A designed minibinder against the type VI secretion system needle protein Hcp

The target is Hcp, the needle protein of the bacterial type VI secretion system.

Target sequence: MAFKALLEIEGNEYQVLFSKVDMTRHVDGKGAVSSEVKGGRVNVKVKSTDNTTIIEQAVNSQHKPVSGKIKYFKADSEQVMKELAFENAFIVFFSEVLDALAETPMTTEITFSAEKITLGNATLDNNWAKV

Starting binder, 74 residues: GELREVDMTLEDLDDLFLAGADSFEVPMNAKDKDGNEYGIMKYTAYDEETDKIYTYYYVSPANTDEEYVFVREN

This is the structural model for those sequences.
Amino acid sequence: MAFKALLEIEGNEYQVLFSKVDMTRHVDGKGAVSSEVKGGRVNVKVKSTDNTTIIEQAVNSQHKPVSGKIKYFKADSEQVMKELAFENAFIVFFSEVLDALAETPMTTEITFSAEKITLGNATLDNNWAKV
Amino acid sequence: GELREVDMTLEDLDDLFLAGADSFEVPMNAKDKDGNEYGIMKYTAYDEETDKIYTYYYVSPANTDEEYVFVREN
């Protein structure tokens, strides 16, 4: 495995198997494209654990947004390659699949519809110290 | 489109995405036919100069510090 990724949401951490981000650009009242991303979709597939109850509760918490981030690493490093943060997101799709014969038997796919998505390298010291 | 290598970094791709890309996919890992593992991140971006959409691949072989960027017309 060359890359690893972790989803951090609601004080929990999940091993990411796949992620996809689709972003919406904001155009201000003067027609200029803003560098700040206003929103988008984050589709993520995680290895299911006992802690998936928090994600399920977020789905059931109707109209309460959640915020989270995905940290990407090279597999042999503790240094974060980059972070994707999403803010004030609603879960618009949730699916949990059991395949008893698969390498990862239980996986959860989640789609977040976020008001704000940011992308950038985090400094290791600042992000690693905040658990 | 045909893949070609370009001299870009992951930071260049992230900047490209933030400046005007409409979407990207970030796949995690791939294996070639010989079982060699690669980390891959995929970006799509619109280029105003050519009026075309390009797909960029950031590729890093497992257990290396090597990074490569390839681009194709979408």

Every structure and every binding outcome described here was computed by a model; none was measured in a laboratory.

The first design combined L10Q, D22R and F24V, and it was predicted to bind about as well as the starting binder, which remained the current lead. Leu10, on the binder's first helix, had only grazed the target's Met81 and Lys82; Gln10 hydrogen-bonded to Lys82. On the neighbouring strand, Arg22 kept the backbone pairing with the target's Met23 that Asp22 had made. Val24 kept its backbone pairing with Val21 but lost the packing of Phe24 on Val21, Leu84 and Leu119. The binder's Tyr43 also lost its hydrogen bond to Lys82. The new polar contact may simply have offset the smaller hydrophobic side chain at position 24.

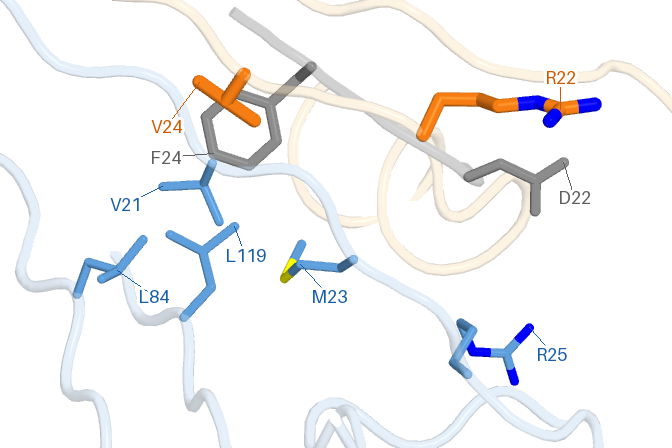
Close-up of F24V and D22R, with the old side chains in gray, the new ones in orange and the target's Val21, Met23, Arg25, Leu84 and Leu119 in blue. Here and below, any dashes link polar atoms that lie close in one sampled model; the discussion ignores those that don't recur across predictions.

S23T and F24L came next, tried together on the same lead. This design ranked level with it in the predictions, so the lead did not change. Ser23 had rested against the target's Asp22, whereas Thr23 leaned on Lys20. Leu24 held the backbone pairing with Val21 but, like valine before it, gave up the steady side-chain packing of Phe24. Leu10 picked up packing on Lys82. Leucine is smaller than phenylalanine but still greasy, which may be why the exchange cost so little.

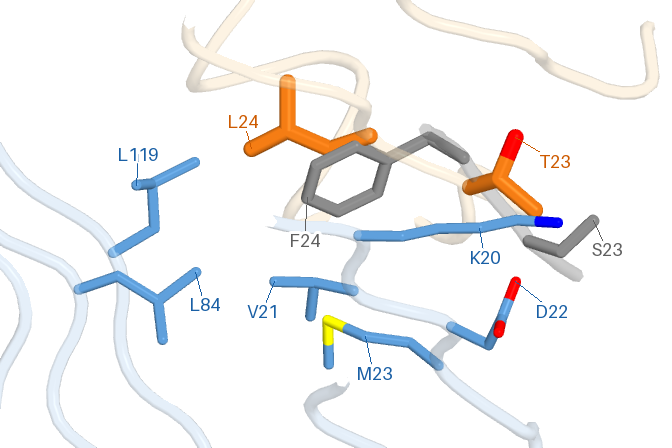
Close-up of F24L and S23T, with the target's Lys20, Val21, Asp22, Met23, Leu84 and Leu119.

A design with A19F and E25Q also showed no predicted change in binding, and the lead stayed as it was. Position 19 is on the helix, where both alanine and phenylalanine made only glancing contact with the target. Glu25, on the first strand, had formed a salt bridge with the target's Lys20. Gln25 is neutral and could not, but it still packed on Lys20 and added Phe18. That retained packing may have made up for the lost charge pairing.

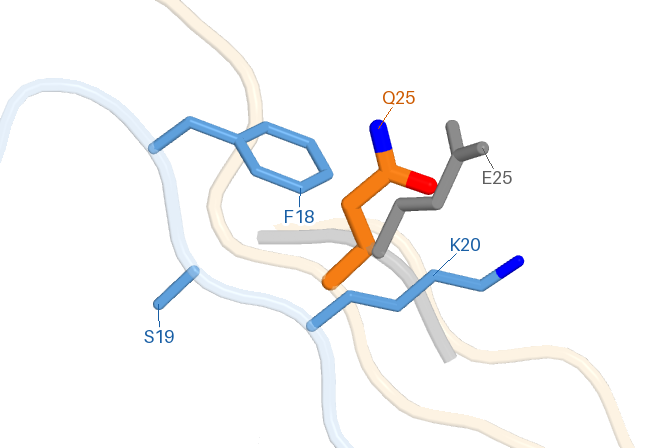
Close-up of E25Q, with the old binder laid onto the new pose and the target's Phe18, Ser19 and Lys20 drawn.

Four substitutions, L18M, A21N, F24L and N29G, made up the following design. It was expected to be a stronger binder, and it became the current lead. Met18, on the helix, packed on the target's Met23 and Leu119, where Leu18 had only brushed Leu119. Asn21, at the start of the strand, packed on Arg25 and hydrogen-bonded through its side chain to that residue's backbone; Ala21 had made no steady contact. Leu24 kept its packing on Leu119 and its pairing with Val21. Gly29 gave up the hydrogen bonds Asn29 had made to the backbone of Ala2 and Phe3, while nearby Met28 gained backbone pairing with Leu17. The added contacts at 18 and 21 may have contributed, but the four changes were never separated.

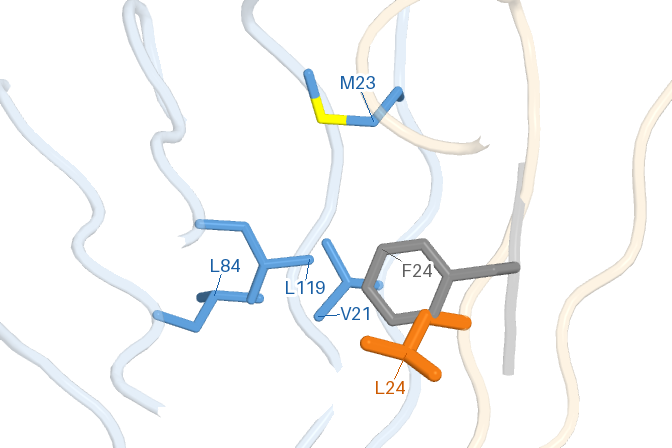
Close-up of F24L, with the target's Val21, Met23, Leu84 and Leu119.

On this new lead, N21S and M28L were paired. The design ranked worse in predicted binding and was set aside. Ser21 lost both the packing on Arg25 and the hydrogen bond to its backbone. In the loop after the strand, Met28 had packed on the target's Phe3, Lys4, Leu17 and Tyr72. Leu28 kept Phe3 and Leu17, exchanged Lys4 and Tyr72 for Ala5 and Val16, and preserved the backbone pairing with Leu17. Serine's shorter side chain may explain the contact lost at 21, but the share of each substitution is unknown.

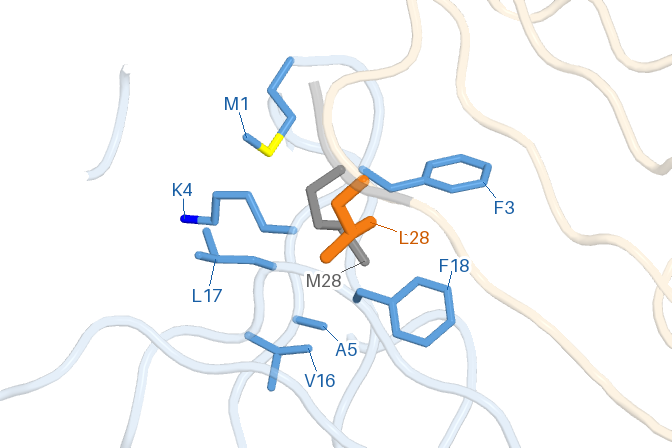
Close-up of M28L, with the target's Met1, Phe3, Lys4, Ala5, Val16, Leu17 and Phe18.

S23T, L24F and S60A were then made together, and the result was a large predicted loss, leaving the lead in place. Thr23 packed on Lys20 and hydrogen-bonded to Asp22. Phe24 packed on Val21, Tyr72 and Lys82 of the target, more than Leu24 had managed. On the third strand, Ala60 still packed on Phe3 but lost the hydrogen bond Ser60 had made to Lys74. Asn21 lost its hydrogen bond to the Arg25 backbone, and Met28 its pairing with Leu17. With contacts both won and lost, the model gives no clear reason for so large a drop.

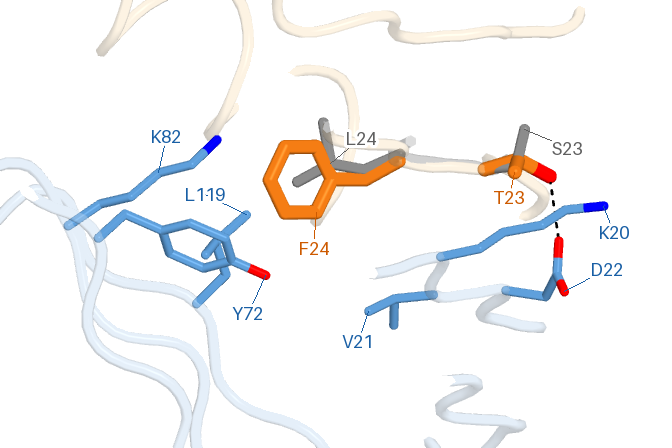
Close-up of L24F and S23T, with the target's Lys20, Val21, Asp22, Tyr72, Lys82 and Leu119.

Another design carried M18L, S23Y and E37F. It was expected to be a far weaker binder, and the lead stood. In the lead, Met18 packed on Met23 and Leu119, Ser23 touched Asp22, and Glu37, in a loop, packed on the target's Met1 and hydrogen-bonded to its backbone. The model did not place the altered binder reliably, so no new contacts can be read. Phenylalanine's side chain cannot form the hydrogen bond that Glu37 made, which is one possible contributor.

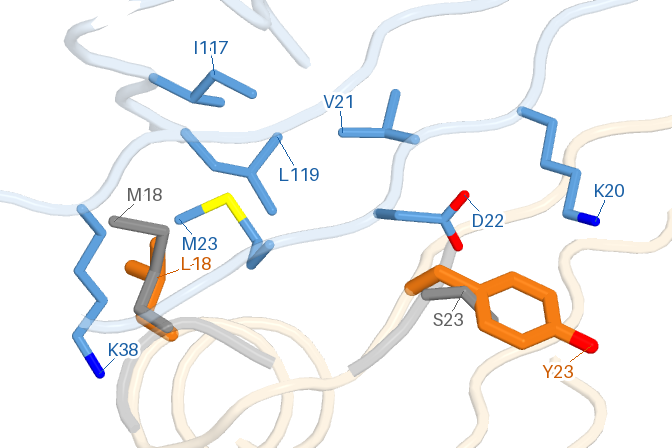
Close-up of M18L and S23Y, with the target's Lys20, Val21, Asp22, Met23, Lys38, Ile117 and Leu119.

D14N, M28L, Y58W and D65N were combined on the same lead, and predicted binding again fell steeply; nothing was carried forward. Asp14, on the helix, had packed on Leu119 and formed a salt bridge with the target's Lys82. Met28 had its broad hydrophobic contacts, Tyr58 on the third strand packed on Phe3, and Asp65 lay only loosely near Lys74. Here too the placement was too uncertain to show what replaced them. Asparagine is uncharged, so the salt bridge to Lys82 could not have survived, though three other changes came with it.

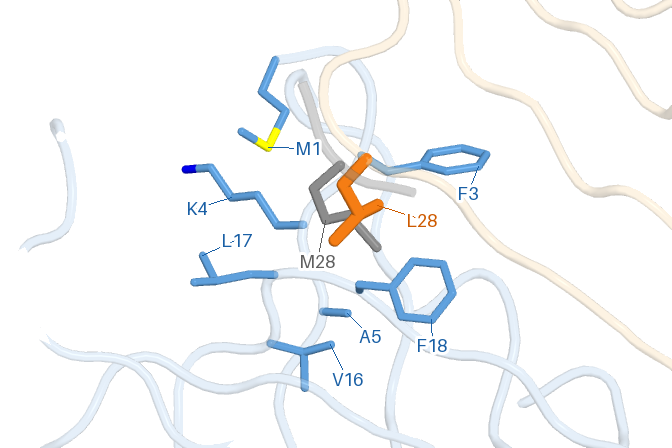
Close-up of M28L, with the target's Met1, Phe3, Lys4, Ala5, Val16, Leu17 and Phe18.

The design bearing A19M, S23K, L24E and E37M ranked far worse than the lead by prediction and did not replace it. Before the change, Ala19 hydrogen-bonded through its backbone to Lys38, Ser23 packed on Asp22, Leu24 on Leu119, and Glu37 held the Met1 backbone. No trustworthy position was found for the new side chains. Putting a charged glutamate where leucine had met the hydrophobic Leu119 looks unfavorable, but its effect was not isolated.

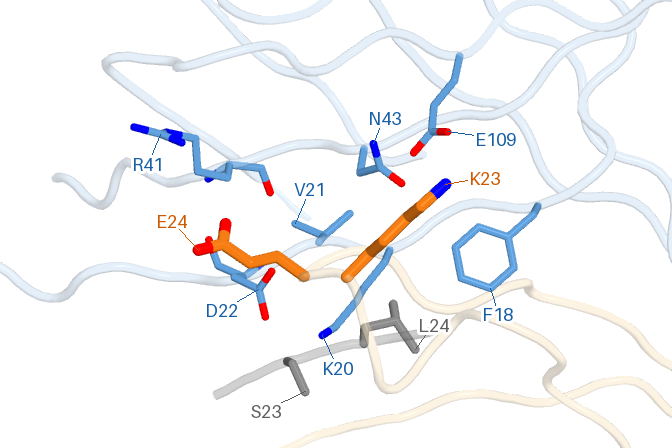
Close-up of L24E and S23K, with the variant laid onto the earlier design's pose and the target's Phe18, Lys20, Val21, Asp22, Arg41, Asn43 and Glu109 drawn.

With D22A, I40L and S60V, the design showed a predicted gain and became the new lead. Ala22 kept the backbone pairing with Met23, as Arg22 had earlier, so that contact does not depend on the side chain. Leu40, on the second strand, touched Phe3 as lightly as Ile40 had. Val60 packed on Phe3 but gave up the hydrogen bond from Ser60 to Lys74. A greasier residue facing Phe3 may have helped, though the three substitutions arrived together.

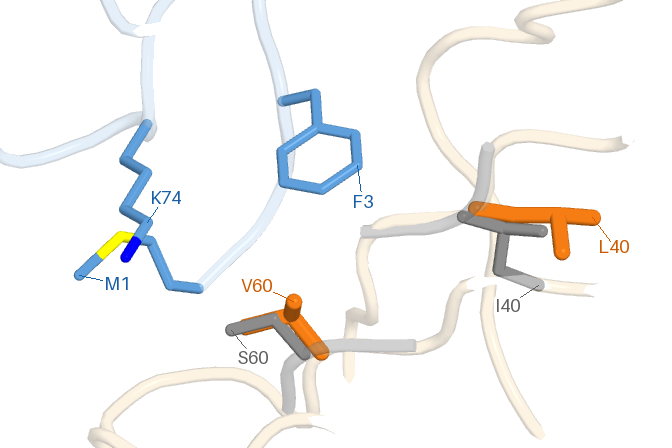
Close-up of S60V and I40L, with the target's Met1, Phe3 and Lys74.

G1S and F17L followed, and this design too was expected to be a stronger binder, so it took over as the lead. Position 1 had no steady contact with the target before or after. Phe17, on the helix, had packed on Val21, Met23 and Leu119; Leu17 packed on Met23 alone. Elsewhere, Asp14 added packing on Lys82, and Glu25 again formed its salt bridge with Lys20. These charged contacts may have outweighed the smaller hydrophobic surface at 17.

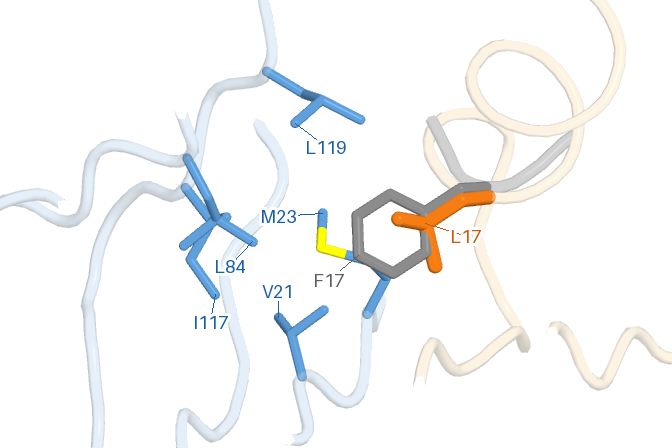
Close-up of F17L, with the target's Val21, Met23, Leu84, Ile117 and Leu119.

A design with D14V, L17V, E37Q and G39M was predicted to bind far more weakly, and the lead was unchanged. Val14 merely grazed Lys82, losing the salt bridge and the packing on Leu119. Val17 still packed on Met23. Gln37 lost its hold on Met1, while Met39, on the second strand, gained packing on Phe3 and Met81. Met41 beside it let go of Phe3 and Lys82. The absence of a negative charge at 14 is a likely contributor, since valine cannot pair with a lysine.

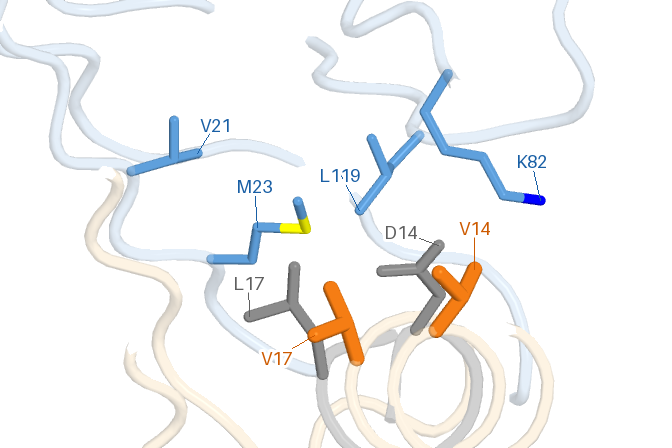
Close-up of D14V and L17V, with the target's Val21, Met23, Lys82 and Leu119.

D14N, M18F and L24Q gave a design that ranked worse in predicted binding, and the lead was kept. Asn14 still packed on Leu119 but lost Lys82 entirely. Phe18 spread over more of the target than Met18, reaching Ile117, Ala122, Thr123 and Leu124 as well as Met23 and Leu119. Gln24 retained the backbone pairing with Val21. Met41 lost its packing on Met81 and Lys82, and Tyr43 its hydrogen bond to Lys82. Broader contact at 18 evidently did not make up for the rest, and the weakened grip on Lys82 may be part of the reason.

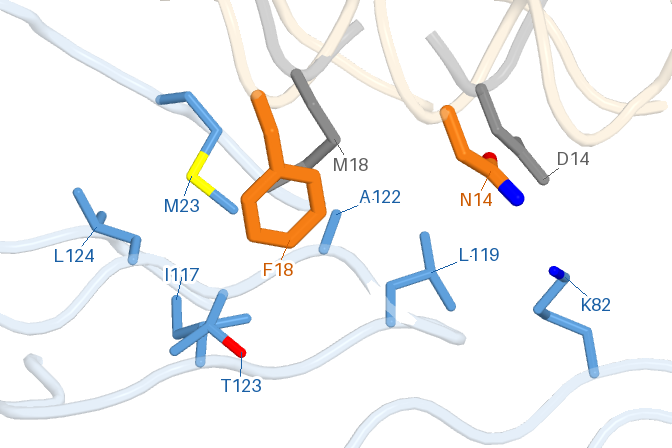
Close-up of M18F and D14N, with the target's Met23, Lys82, Ile117, Leu119, Ala122, Thr123 and Leu124.

D14N appeared again with V26A and L40F, and the predicted loss was large; the lead held. This time Asn14 did hydrogen-bond to Lys82, but without a salt bridge. Ala26, mid-strand, kept its backbone pairing with Ser19 and its packing on Tyr72, and Phe40 touched Phe3 as faintly as Leu40. Glu25 lost its salt bridge with Lys20, and Met28 let go of Phe3 and Lys4. Losing charge pairing with two lysines may have mattered, although the contacts do not single out one cause.

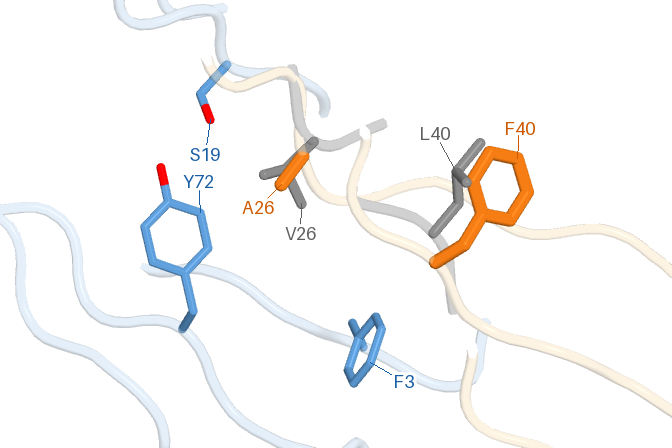
Close-up of V26A and L40F, with the target's Phe3, Ser19 and Tyr72.

M18L, S23T, L24F and M41E were combined in a design that ranked far worse by prediction, so the lead was retained. Leu18 only skimmed Leu119, where Met18 had packed on Met23, Thr118 and Leu119. Thr23 and Phe24 made the same contacts as when they were last paired. Met41, on the second strand, had packed on Phe3, Tyr72, Met81 and Lys82; Glu41 formed a salt bridge with Lys82 but kept only Phe3 from the hydrophobic contacts. A charged side chain is probably a poor exchange for methionine in such greasy surroundings.

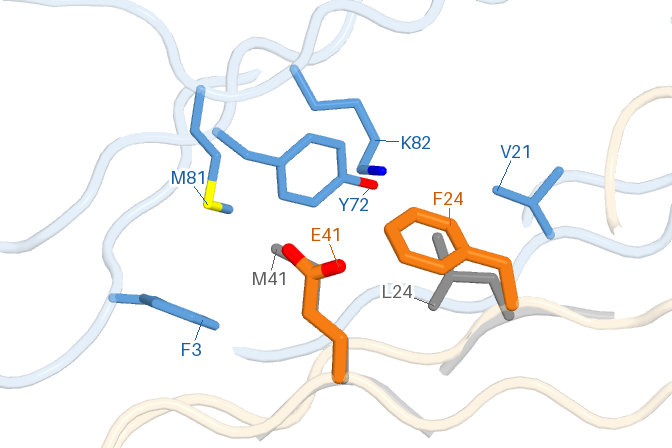
Close-up of L24F and M41E, with the target's Phe3, Val21, Tyr72, Met81 and Lys82.

V26F, E37I and E67F produced another steep predicted loss, and the lead was not replaced. Phe26 packed on Phe3 and Ala5 as well as Tyr72 and kept its pairing with Ser19. Ile37 lost the hydrogen bond to the Met1 backbone and only grazed Ala2. Position 67 had no steady contact either way. Met28 released Phe3, and Glu25 lost its salt bridge with Lys20. Isoleucine's side chain cannot hydrogen-bond, so the lost hold on Met1 may have contributed despite the extra packing at 26.

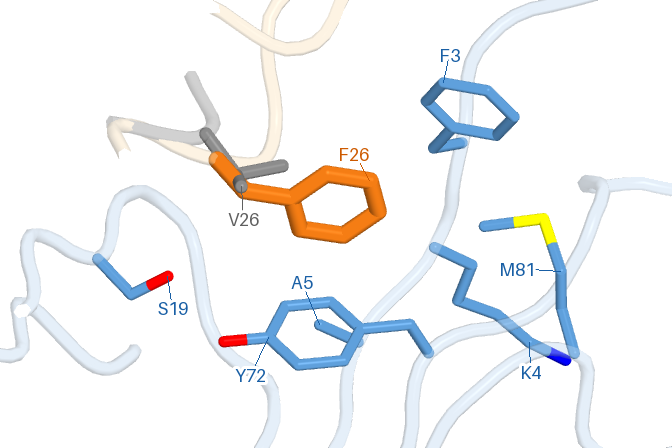
Close-up of V26F, with the target's Phe3, Lys4, Ala5, Ser19, Tyr72 and Met81.

The best design overall was therefore the one completed by G1S and F17L. It carries G1S, F17L, L18M, A21N, D22A, F24L, N29G, I40L and S60V, and is expected to be a much stronger binder than the starting design.

Final binder: SELREVDMTLEDLDDLLMAGNASLEVPMGAKDKDGNEYGLMKYTAYDEETDKIYTYYYVVPANTDEEYVFVREN

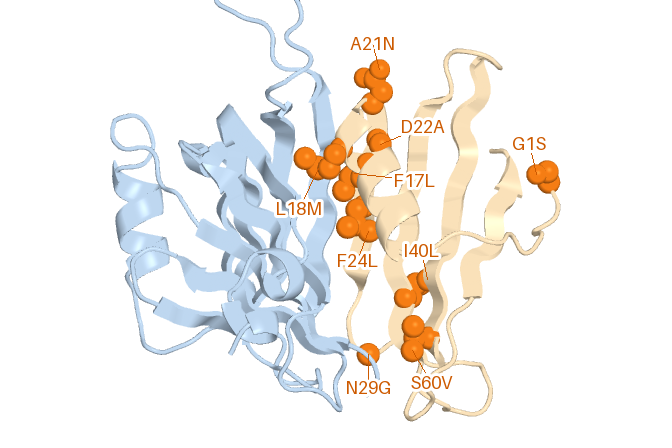
The whole final complex, with the target in pale blue, the binder in pale orange and the side chains that differ from the start as orange spheres.

For this target, the predictions favor a binder whose first strand pairs with the target's strand from Leu17 to Met23, backed by hydrophobic side chains and a few well-placed acids. On the helix, position 14 should stay aspartate to meet Lys82: all four designs that replaced it ranked worse. Methionine suits 18, where neither leucine nor phenylalanine did better in later designs, and leucine is favored at 17. On the strand, leucine at 24 sits in the best design, but phenylalanine and valine were tolerated in some settings, while glutamate and glutamine appeared only in losing ones. Position 25 can pair with Lys20 as glutamate, though glutamine cost nothing when tried. Valine at 26 and methionine at 28 and 41 are worth keeping around Phe3 and Tyr72, and valine at 60 also faces Phe3. Glutamate at 37 is favored for its hydrogen bond to the Met1 backbone, since all four replacements came in designs that ranked far worse. What to avoid is removing those acids, putting charge into the greasy patches, or trusting added contact alone, because larger aromatics at 18, 24 and 26 gained packing in designs that still lost. Most of these substitutions were tested in combination, so each lesson is a lean, not a proof.